User: How does a nanobody grip a surface where greasy side chains lie among lysines, whose long hydrocarbon stems end in positive charges? That is the problem on this SRPBCC family protein from Aquimarina algiphila.

Target: MISIKQTFYLDHNIKDVYEFVNDPVNEVSWVSSVKKVEQMVDDQLRLQYDFLGRKETFVMQISTEAFHLRNYKSVEGAFPMKGQQSFESIKNGKATKFDWYFEMDPGKYFGLIPLMIIKKATEKVMKKDGTNLNKLISQSMMSV

Starting nanobody: EVQLVESGGGLVQAGGSLRLSCVASGITVGEAFLAWYRQPPGNERDWVATIGEDFIMYADSVKGRFTVSRDNAKNTLYLQMNSLEPEDTATYYCWDLIDNIWGQGTLVTVSS

This is the structural model for those sequences.
């Protein structure tokens, strides 16, 4: 099993960060491993991933506490994965502390890639994705 | 566009040494996750080694005999192979794990 936790400090208020992250339309724009998203019934998303030479579709169950937590957990897919995104208002409401927890149990799904390498690659991609959120949120506000 | 080009393969006697090169374009080798894989004749590809920004990992079968390095000025990944054995005979490939780009491969033949 692989688990990763990363923290990002975003120059946007908690409402803007939460609504951007929680909007399924944005998933493809900021989560680089996700190539397609389809919103389903019962707060589920169907996500097409392309990662480490593998293409896979997962169905994720989403649950939220508005402006505080967004959880996702696989209910269909090649292996179990889940995450938690938490949002804390800082700097008198001018910024957001965004914590991103992710875990997966890929077993031998990535077969030719050692587990340590899978973890390090996942960490690198998540760090890049989270770092890009500041810019992507700003761009989404300008296009409205 | 990311491209990887391997070179340096050839025929070498058992116990000998050979250095492979993988020249990259479209990425910065010093920032990438790059791997060496090999495909023995009639077999599937096997992992040899992986290098990232702050780590290198080797397969047990090559540890102590093979060394991965890179030259950032030439944007090139190297595989130094020492104490070669006939079992090391394979086509060797460079792979960008995150972009999922493979090179064309370079053949290494180790004779007894």
């Amino acid at each position: 099993m692989i688990s990763i936790k990363q923290t990002f400090y975003l120059d946007h208020n908690i409402k803007d960060v939460y609504e951007f992250v929680n909007d399924p339309v944005n998933e493809v724009s900021w989560v680089s491993s996700v190539k397609k998203v389809e919103q389903m019934v019962d707060d589920q998303l169907r996500l097409q991933y392309d990662f480490l030479g593998r293409k896979e579709t997962f169905v994720m169950q989403i649950s939220t506490e508005a402006f505080h937590l967004r959880n996702y957990k696989s209910v269909e897919g090649a292996f179990p994965m889940k995450g938690q995104q938490s949002f804390e208002s800082i700097k008198n409401g001018k910024a957001t502390k965004f914590d991103w927890y992710f875990e997966m149990d890929p077993g031998k799904y990535f077969g030719l890639i050692p587990l340590m390498i899978i973890k390090k690659a996942t960490e690198k991609v998540m760090k890049k994705d989270g770092t890009n959120l500041n810019k992507l949120i700003s761009q989404s506000m300008m296009s409205v | 566009e990311v491209q990887l080009v391997e070179s340096g393969g050839g025929l070498v006697q058992a116990g000998g040494s050979l250095r492979l090169s993988c020249v990259a374009s479209g990425i910065t080798v010093g920032e990438a996750f790059l791997a060496w894989y090999r495909q023995p004749p009639g077999n599937e590809r096997d992992w040899v080694a992986t290098i990232g920004e702050d780590f290198i990992m080797y397969a047990d079968s090559v540890k102590g005999r093979f060394t991965v390095s890179r030259d950032n000025a030439k944007n090139t990944l190297y595989l130094q192979m020492n104490s070669l054995e006939p079992e090391d005979t394979a086509t060797y490939y460079c792979w960008d794990l995150i972009d999922n780009i493979w090179g064309q491969g370079t053949l290494v033949t180790v004779s007894s």

Reply: The site combines a helix running through Ile117, Lys120, Ala121, Lys124 and Val125 with loops bearing Leu52 and Ile113. Numbering is sequential along each chain, not by an antibody scheme. All structures and outcomes here are computed, not measured.

User: What does F33R/L97Y do to the starting design?

Reply: The binder's Phe33, in CDR1, rests on the target's Lys120, Ala121 and Lys124, while Leu97 in CDR3 grazes Leu52, Ile113 and Ile117. The mutant is predicted to bind much more weakly, with no reliable placement. Arginine may be repelled by the lysines, or tyrosine may crowd the interface.

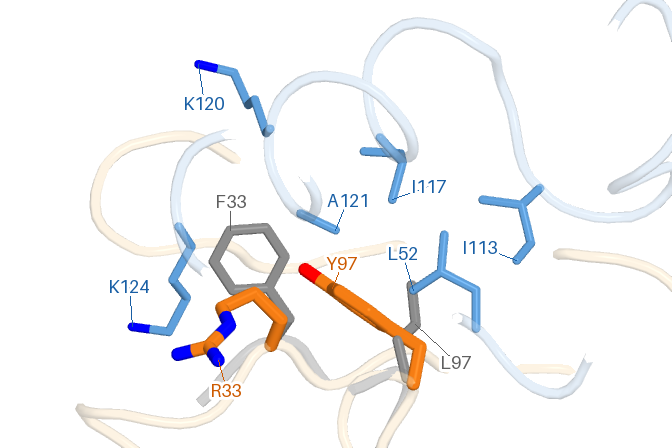
F33R/L97Y is laid onto the earlier pose near target Leu52, Ile117 and Lys124, with old side chains gray, new ones orange and target residues blue. Each close-up shows one of several predicted models, with close polar atoms joined by dashes; only those that persist from model to model count as bonds in the text.

User: What about F55D?

Reply: Phe55 in CDR2 lies against the target's Lys120. Predicted binding is far weaker, and no convincing pose emerges. Although aspartate could pair with lysine, this position probably needs a broad surface against the lysine's stem.

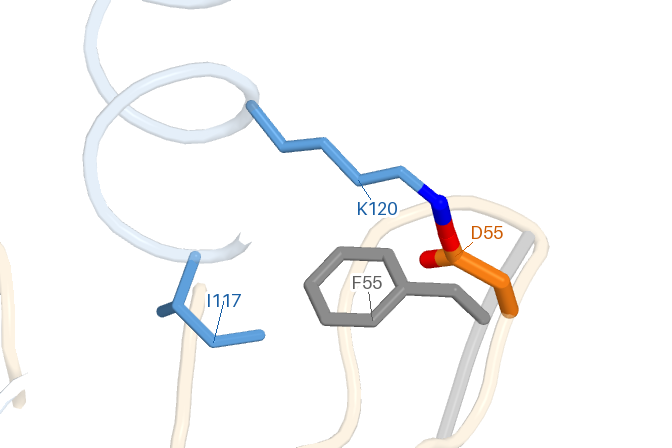
F55D is shown beside target Ile117 and Lys120.

User: And E53S/I98V?

Reply: The binder's Glu53 forms a salt bridge with the target's Lys124, and Ile98 touches Lys124 and Val125. This pair is predicted to bind much more weakly, without a dependable pose. Losing the salt bridge is a plausible cause, but the changes are not separated.

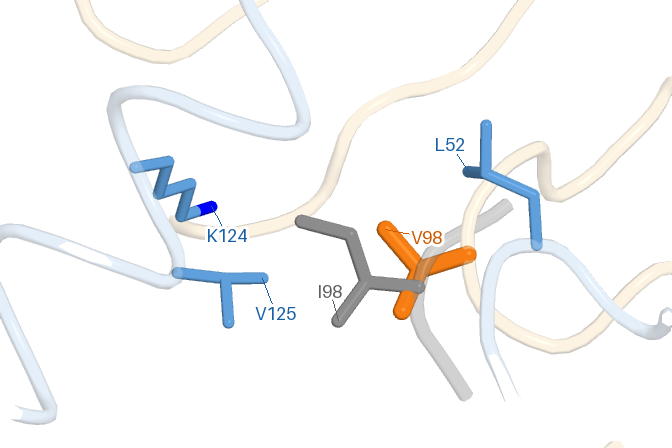
I98V appears with target Leu52, Lys124 and Val125.

User: How does W95L/L97Q fare?

Reply: Trp95 in CDR3 covers the target's Leu52 and Ile113, which Leu97 only brushes. The prediction is for far weaker binding. Leu95 hardly reaches target Leu52 and Gly53, while Gln97 settles on Leu52. Contacts appear elsewhere, including a salt bridge from binder Asp99 to target Lys128, but they may not offset thinner packing and a polar amide on a greasy patch.

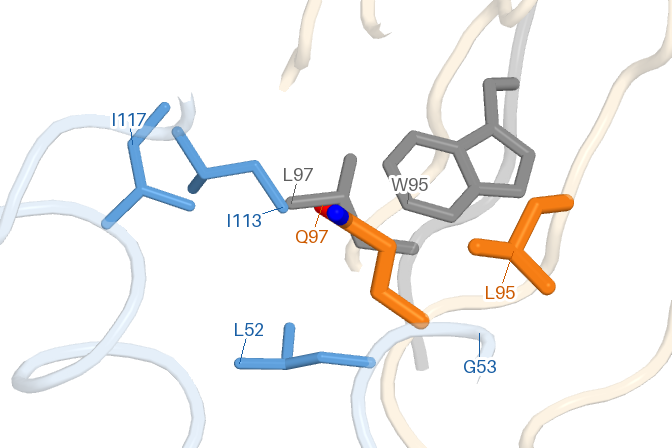
W95L/L97Q is drawn with target Leu52, Gly53, Ile113 and Ile117.

User: What happens with M57G?

Reply: Met57 in CDR2 sits on the target's Met116 and Ile117. With glycine, the nanobody is predicted to bind much more weakly and has no settled position. Removing the side chain likely uncovers that hydrophobic pair and may loosen the binder's backbone.

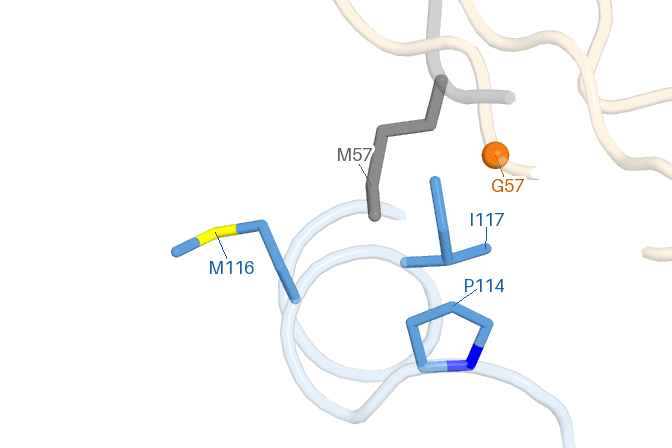
M57G is shown near target Pro114, Met116 and Ile117.

User: And L97F/I98E?

Reply: Leu97 skims the target's Leu52, Ile113 and Ile117, and Ile98 leans on Lys124 and Val125. Far weaker binding is predicted, with the pose uncertain. The ring may be too bulky, or the carboxylate ill suited to lying against valine.

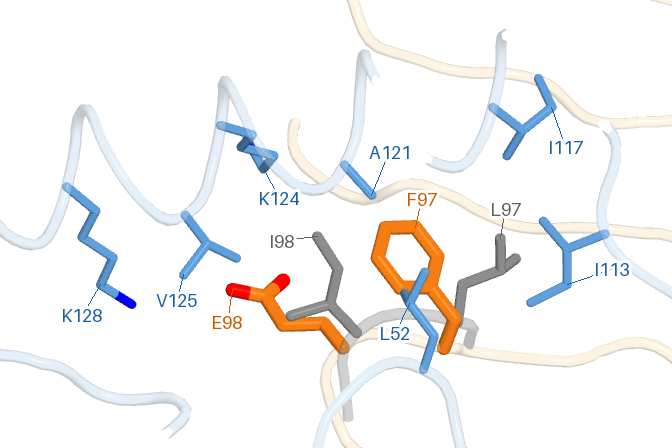
L97F/I98E is laid onto the earlier pose among target residues including Leu52, Lys124 and Val125.

User: What does F55W do?

Reply: Phe55 contacts only the target's Lys120. This mutant is predicted to bind more tightly and becomes the incumbent. Trp55 keeps Lys120 and reaches Ile117, so the larger ring plausibly spans both. The binder's Leu97 also settles onto Leu52, and Ile98 trades Lys124 for Ala121.

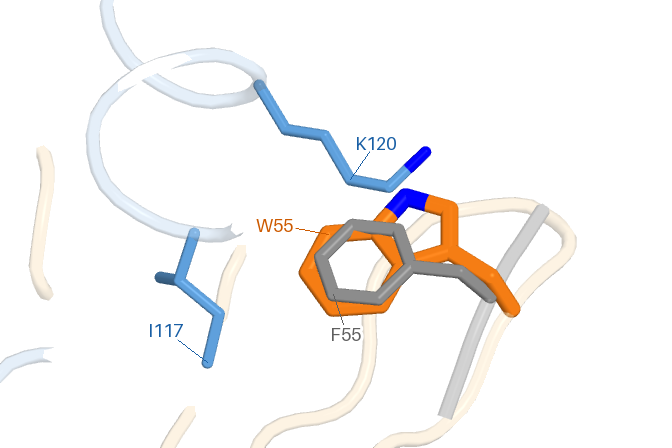
F55W is shown against target Ile117 and Lys120.

User: With Trp55 in place, what about G52D?

Reply: The binder's Gly52, in CDR2, has no consistent contact with the target. The mutant is predicted to bind more weakly than the incumbent. Asp52 forms a salt bridge with target Lys124, and binder Phe33 gains Ile117, so the contacts do not explain the loss. Perhaps the loop prefers glycine, or an acid beside its own Glu53 is costly.

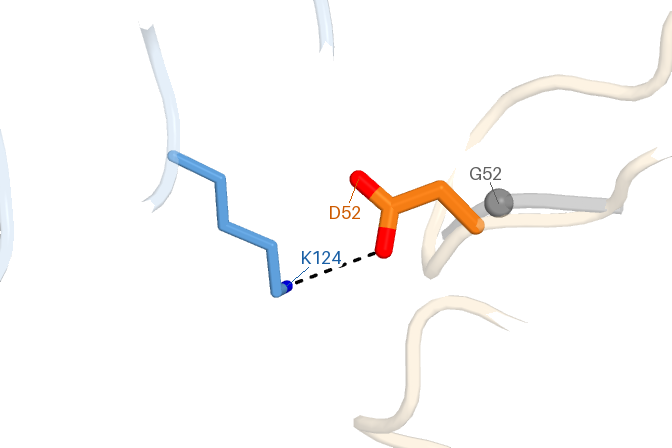
G52D appears beside target Lys124.

User: And F33L?

Reply: Phe33 spans the target's Lys120, Ala121 and Lys124. Predicted binding is essentially unchanged, and the incumbent stays. Leu33 keeps only Ala121, which suggests that the ring's lysine contacts are dispensable here.

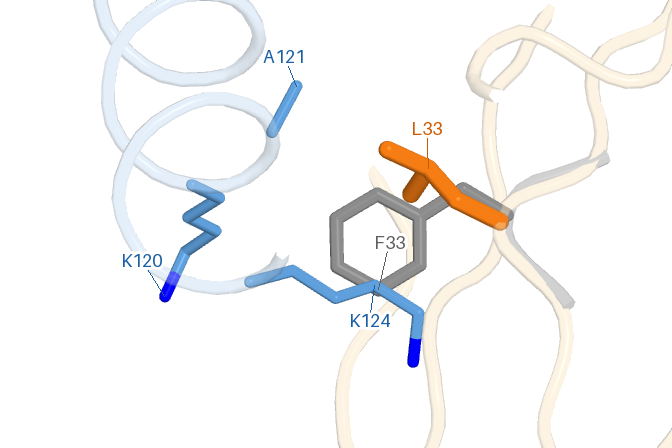
F33L is drawn with target Lys120, Ala121 and Lys124.

User: What comes of I98K?

Reply: In the incumbent, Ile98 nestles against the target's Ala121 and Val125. Lysine there is predicted to bind much more weakly. It leaves both, and its backbone hydrogen-bonds to that of target Gly53. Other contacts form, but binder Trp95 loses Leu52 and Asn100 loses Gly53. A positive charge probably fits poorly on a hydrophobic spot flanked by lysines.

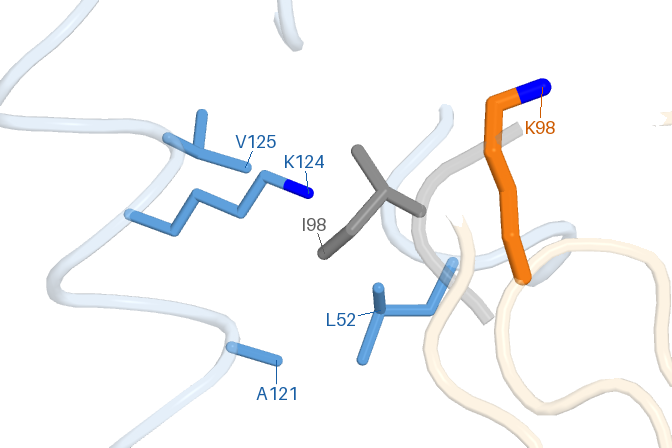
I98K is shown with target Leu52, Ala121, Lys124 and Val125.

User: How about F33D/N100R?

Reply: Phe33 lies on the target's helix, and Asn100 in CDR3 touches its Gly53. The mutant is predicted to bind far more weakly, with no trustworthy pose. Aspartate may strip away hydrophobic cover from Ala121, or arginine may be unwelcome near the target's Arg54.

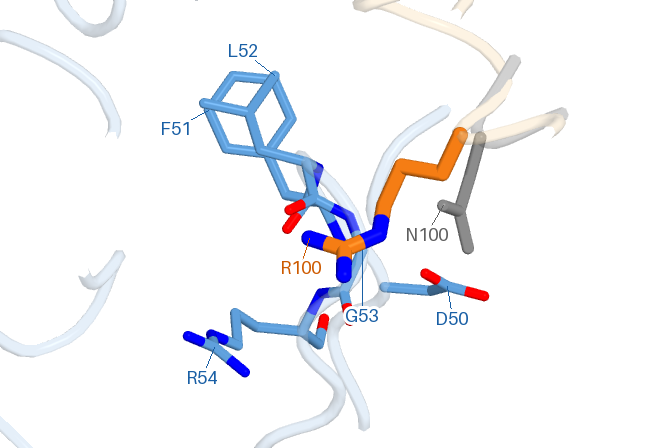
N100R is laid onto the earlier pose beside target Asp50 through Arg54.

User: And F33Y/E53H?

Reply: Phe33 meets the target's Lys120, Ala121 and Lys124, and Glu53 pairs with Lys124. Binding is predicted to be much weaker. The nanobody shifts, putting Tyr33 on target Leu52 and leaving His53 without a steady partner, while binder Glu31 loses its backbone hydrogen bond to Lys124. The lost charge pair or the added hydroxyl could be responsible.

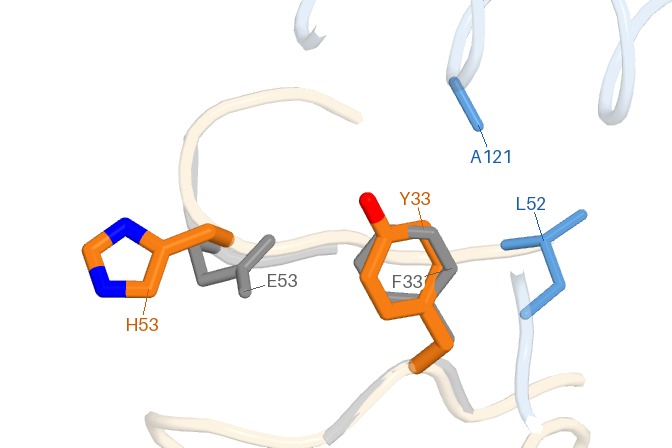
F33Y/E53H is shown near target Leu52 and Ala121, with the old binder laid onto the new pose.

User: What does L97G/N100S do?

Reply: Leu97 rests on the target's Leu52, and Asn100 on the adjacent Gly53. The prediction is much weaker binding, with no clear docking position. Shrinking both side chains may leave CDR3 too little hold on this loop, though neither change can be singled out.

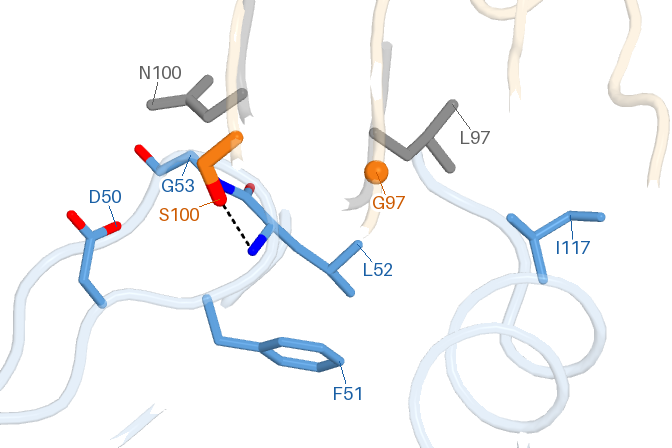
L97G/N100S appears with target Asp50 through Gly53 and Ile117.

User: And T50M?

Reply: Thr50 in CDR2 touches the target's Ile117. This mutant is predicted to bind far more weakly. Met50 reaches both Ile113 and Ile117, but the binder's framework Trp47 loses Ile117. The longer side chain may displace its neighbor in a space that is already filled.

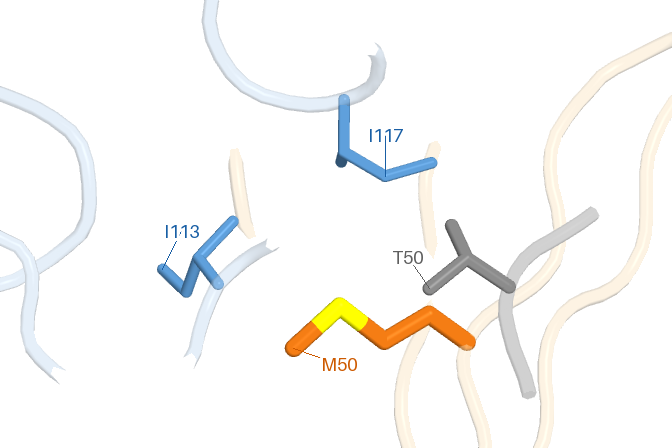
T50M is drawn beside target Ile113 and Ile117.

User: What about F33L/W55Y?

Reply: Phe33 contacts the target's Lys120, Ala121 and Lys124, and Trp55 bridges Ile117 and Lys120. Together the changes are predicted to weaken binding. Leu33 keeps only Ala121, Tyr55 retains both partners, and binder Trp47 loses Ile117. Since F33L alone makes little difference, tyrosine is the likelier cause, perhaps because it offers less hydrophobic surface than tryptophan.

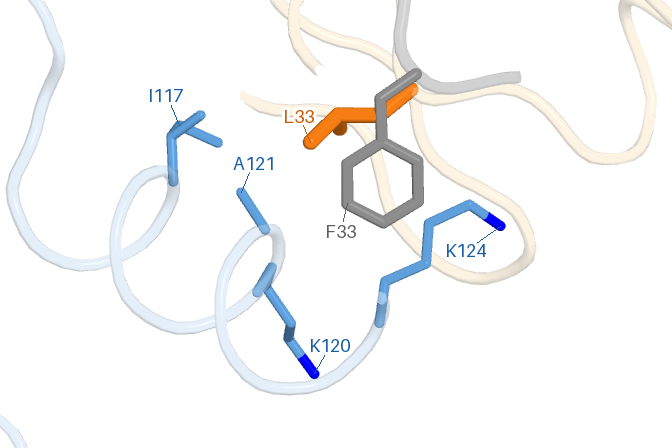
F33L is shown with target Ile117, Lys120, Ala121 and Lys124.

User: How does W95M fare?

Reply: Trp95 lies over the target's Leu52 and Ile113. The mutant is predicted to bind more tightly and takes over as incumbent. Met95 keeps only Leu52, and binder Glu31 and Asn100 lose their contacts with Lys124 and Gly53. However, framework Glu44 gains a salt bridge with target Arg54, while Asp46 and Trp47 reach Leu112. A slim, flexible side chain may let the framework approach while covering Leu52, which branched leucine hardly does in W95L/L97Q.

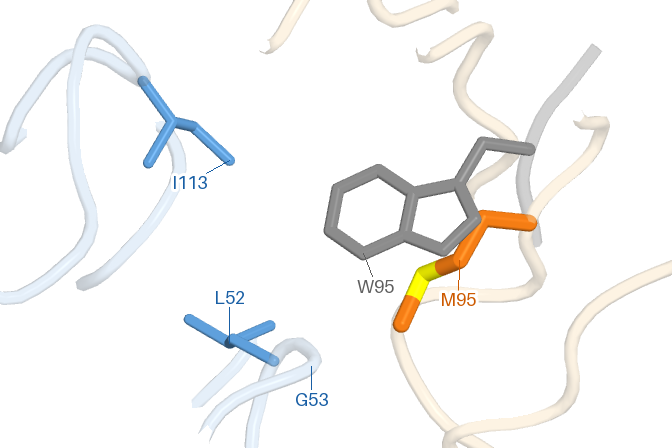
W95M appears with target Leu52, Gly53 and Ile113.

User: With Trp55 and Met95 in place, what does F33L/I98V do?

Reply: Phe33 now touches the target's Lys120 and Lys124, and Ile98 touches Ala121, Lys124 and Val125. Tighter binding is predicted, making this the incumbent. Leu33 contacts both lysines and Ala121, Val98 keeps Lys124 and Val125, and binder Leu97 gains Ile113. The smaller pair may fit the helix more snugly, but neither is tested alone in this background. Valine's tolerance here also casts suspicion on E53S in the earlier E53S/I98V.

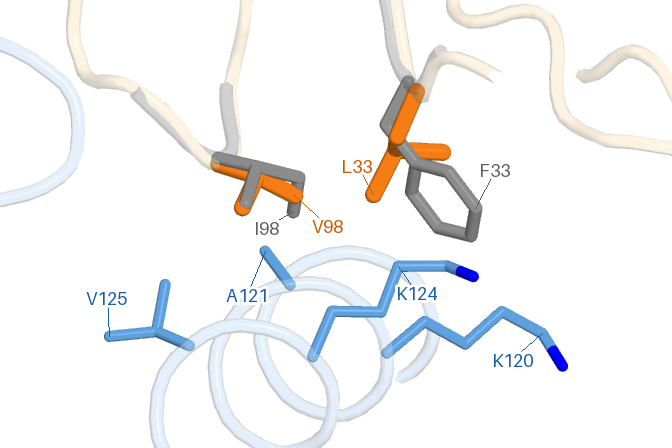
F33L/I98V is shown against target Lys120, Ala121, Lys124 and Val125.

User: Which design is best overall?

Reply: The one carrying F33L/F55W/W95M/I98V, which is predicted to bind much more tightly than the start, with a confidently modelled interface.

Final nanobody: EVQLVESGGGLVQAGGSLRLSCVASGITVGEALLAWYRQPPGNERDWVATIGEDWIMYADSVKGRFTVSRDNAKNTLYLQMNSLEPEDTATYYCMDLVDNIWGQGTLVTVSS

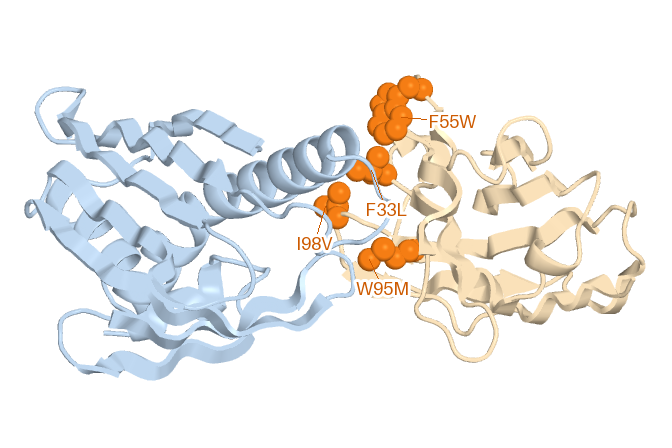
The whole final complex has the target in pale blue and the binder in pale orange, with side chains that differ from the start as orange spheres.

User: So what does this target want from a binder?

Reply: The predictions favor closely fitted hydrophobic packing with polar contacts around it. Against the target's helix, they favor a broad ring at binder position 55 over Ile117 and Lys120, Met57 over Met116 and Ile117, a compact Thr50, and modest nonpolar side chains at 33 and 98. Against its loops, they favor flexible Met95 and Leu97 on Leu52, with framework Trp47 covering Leu112 through Pro114.

Around this core, the final model pairs binder Glu44 with target Arg54 and Asp99 with Lys128, while Asn100 hydrogen-bonds to the stretch from Asp50 to Gly53. None of these is tested in isolation. Glu53 also seems worth keeping, although its salt bridge is not among the final contacts.

The predictions disfavor charge at 55 or 98, and probably at 33, along with stripping the side chain from 57, lengthening it at 50, or replacing Gly52 with an acid. An extra contact or salt bridge does not by itself bring tighter predicted binding.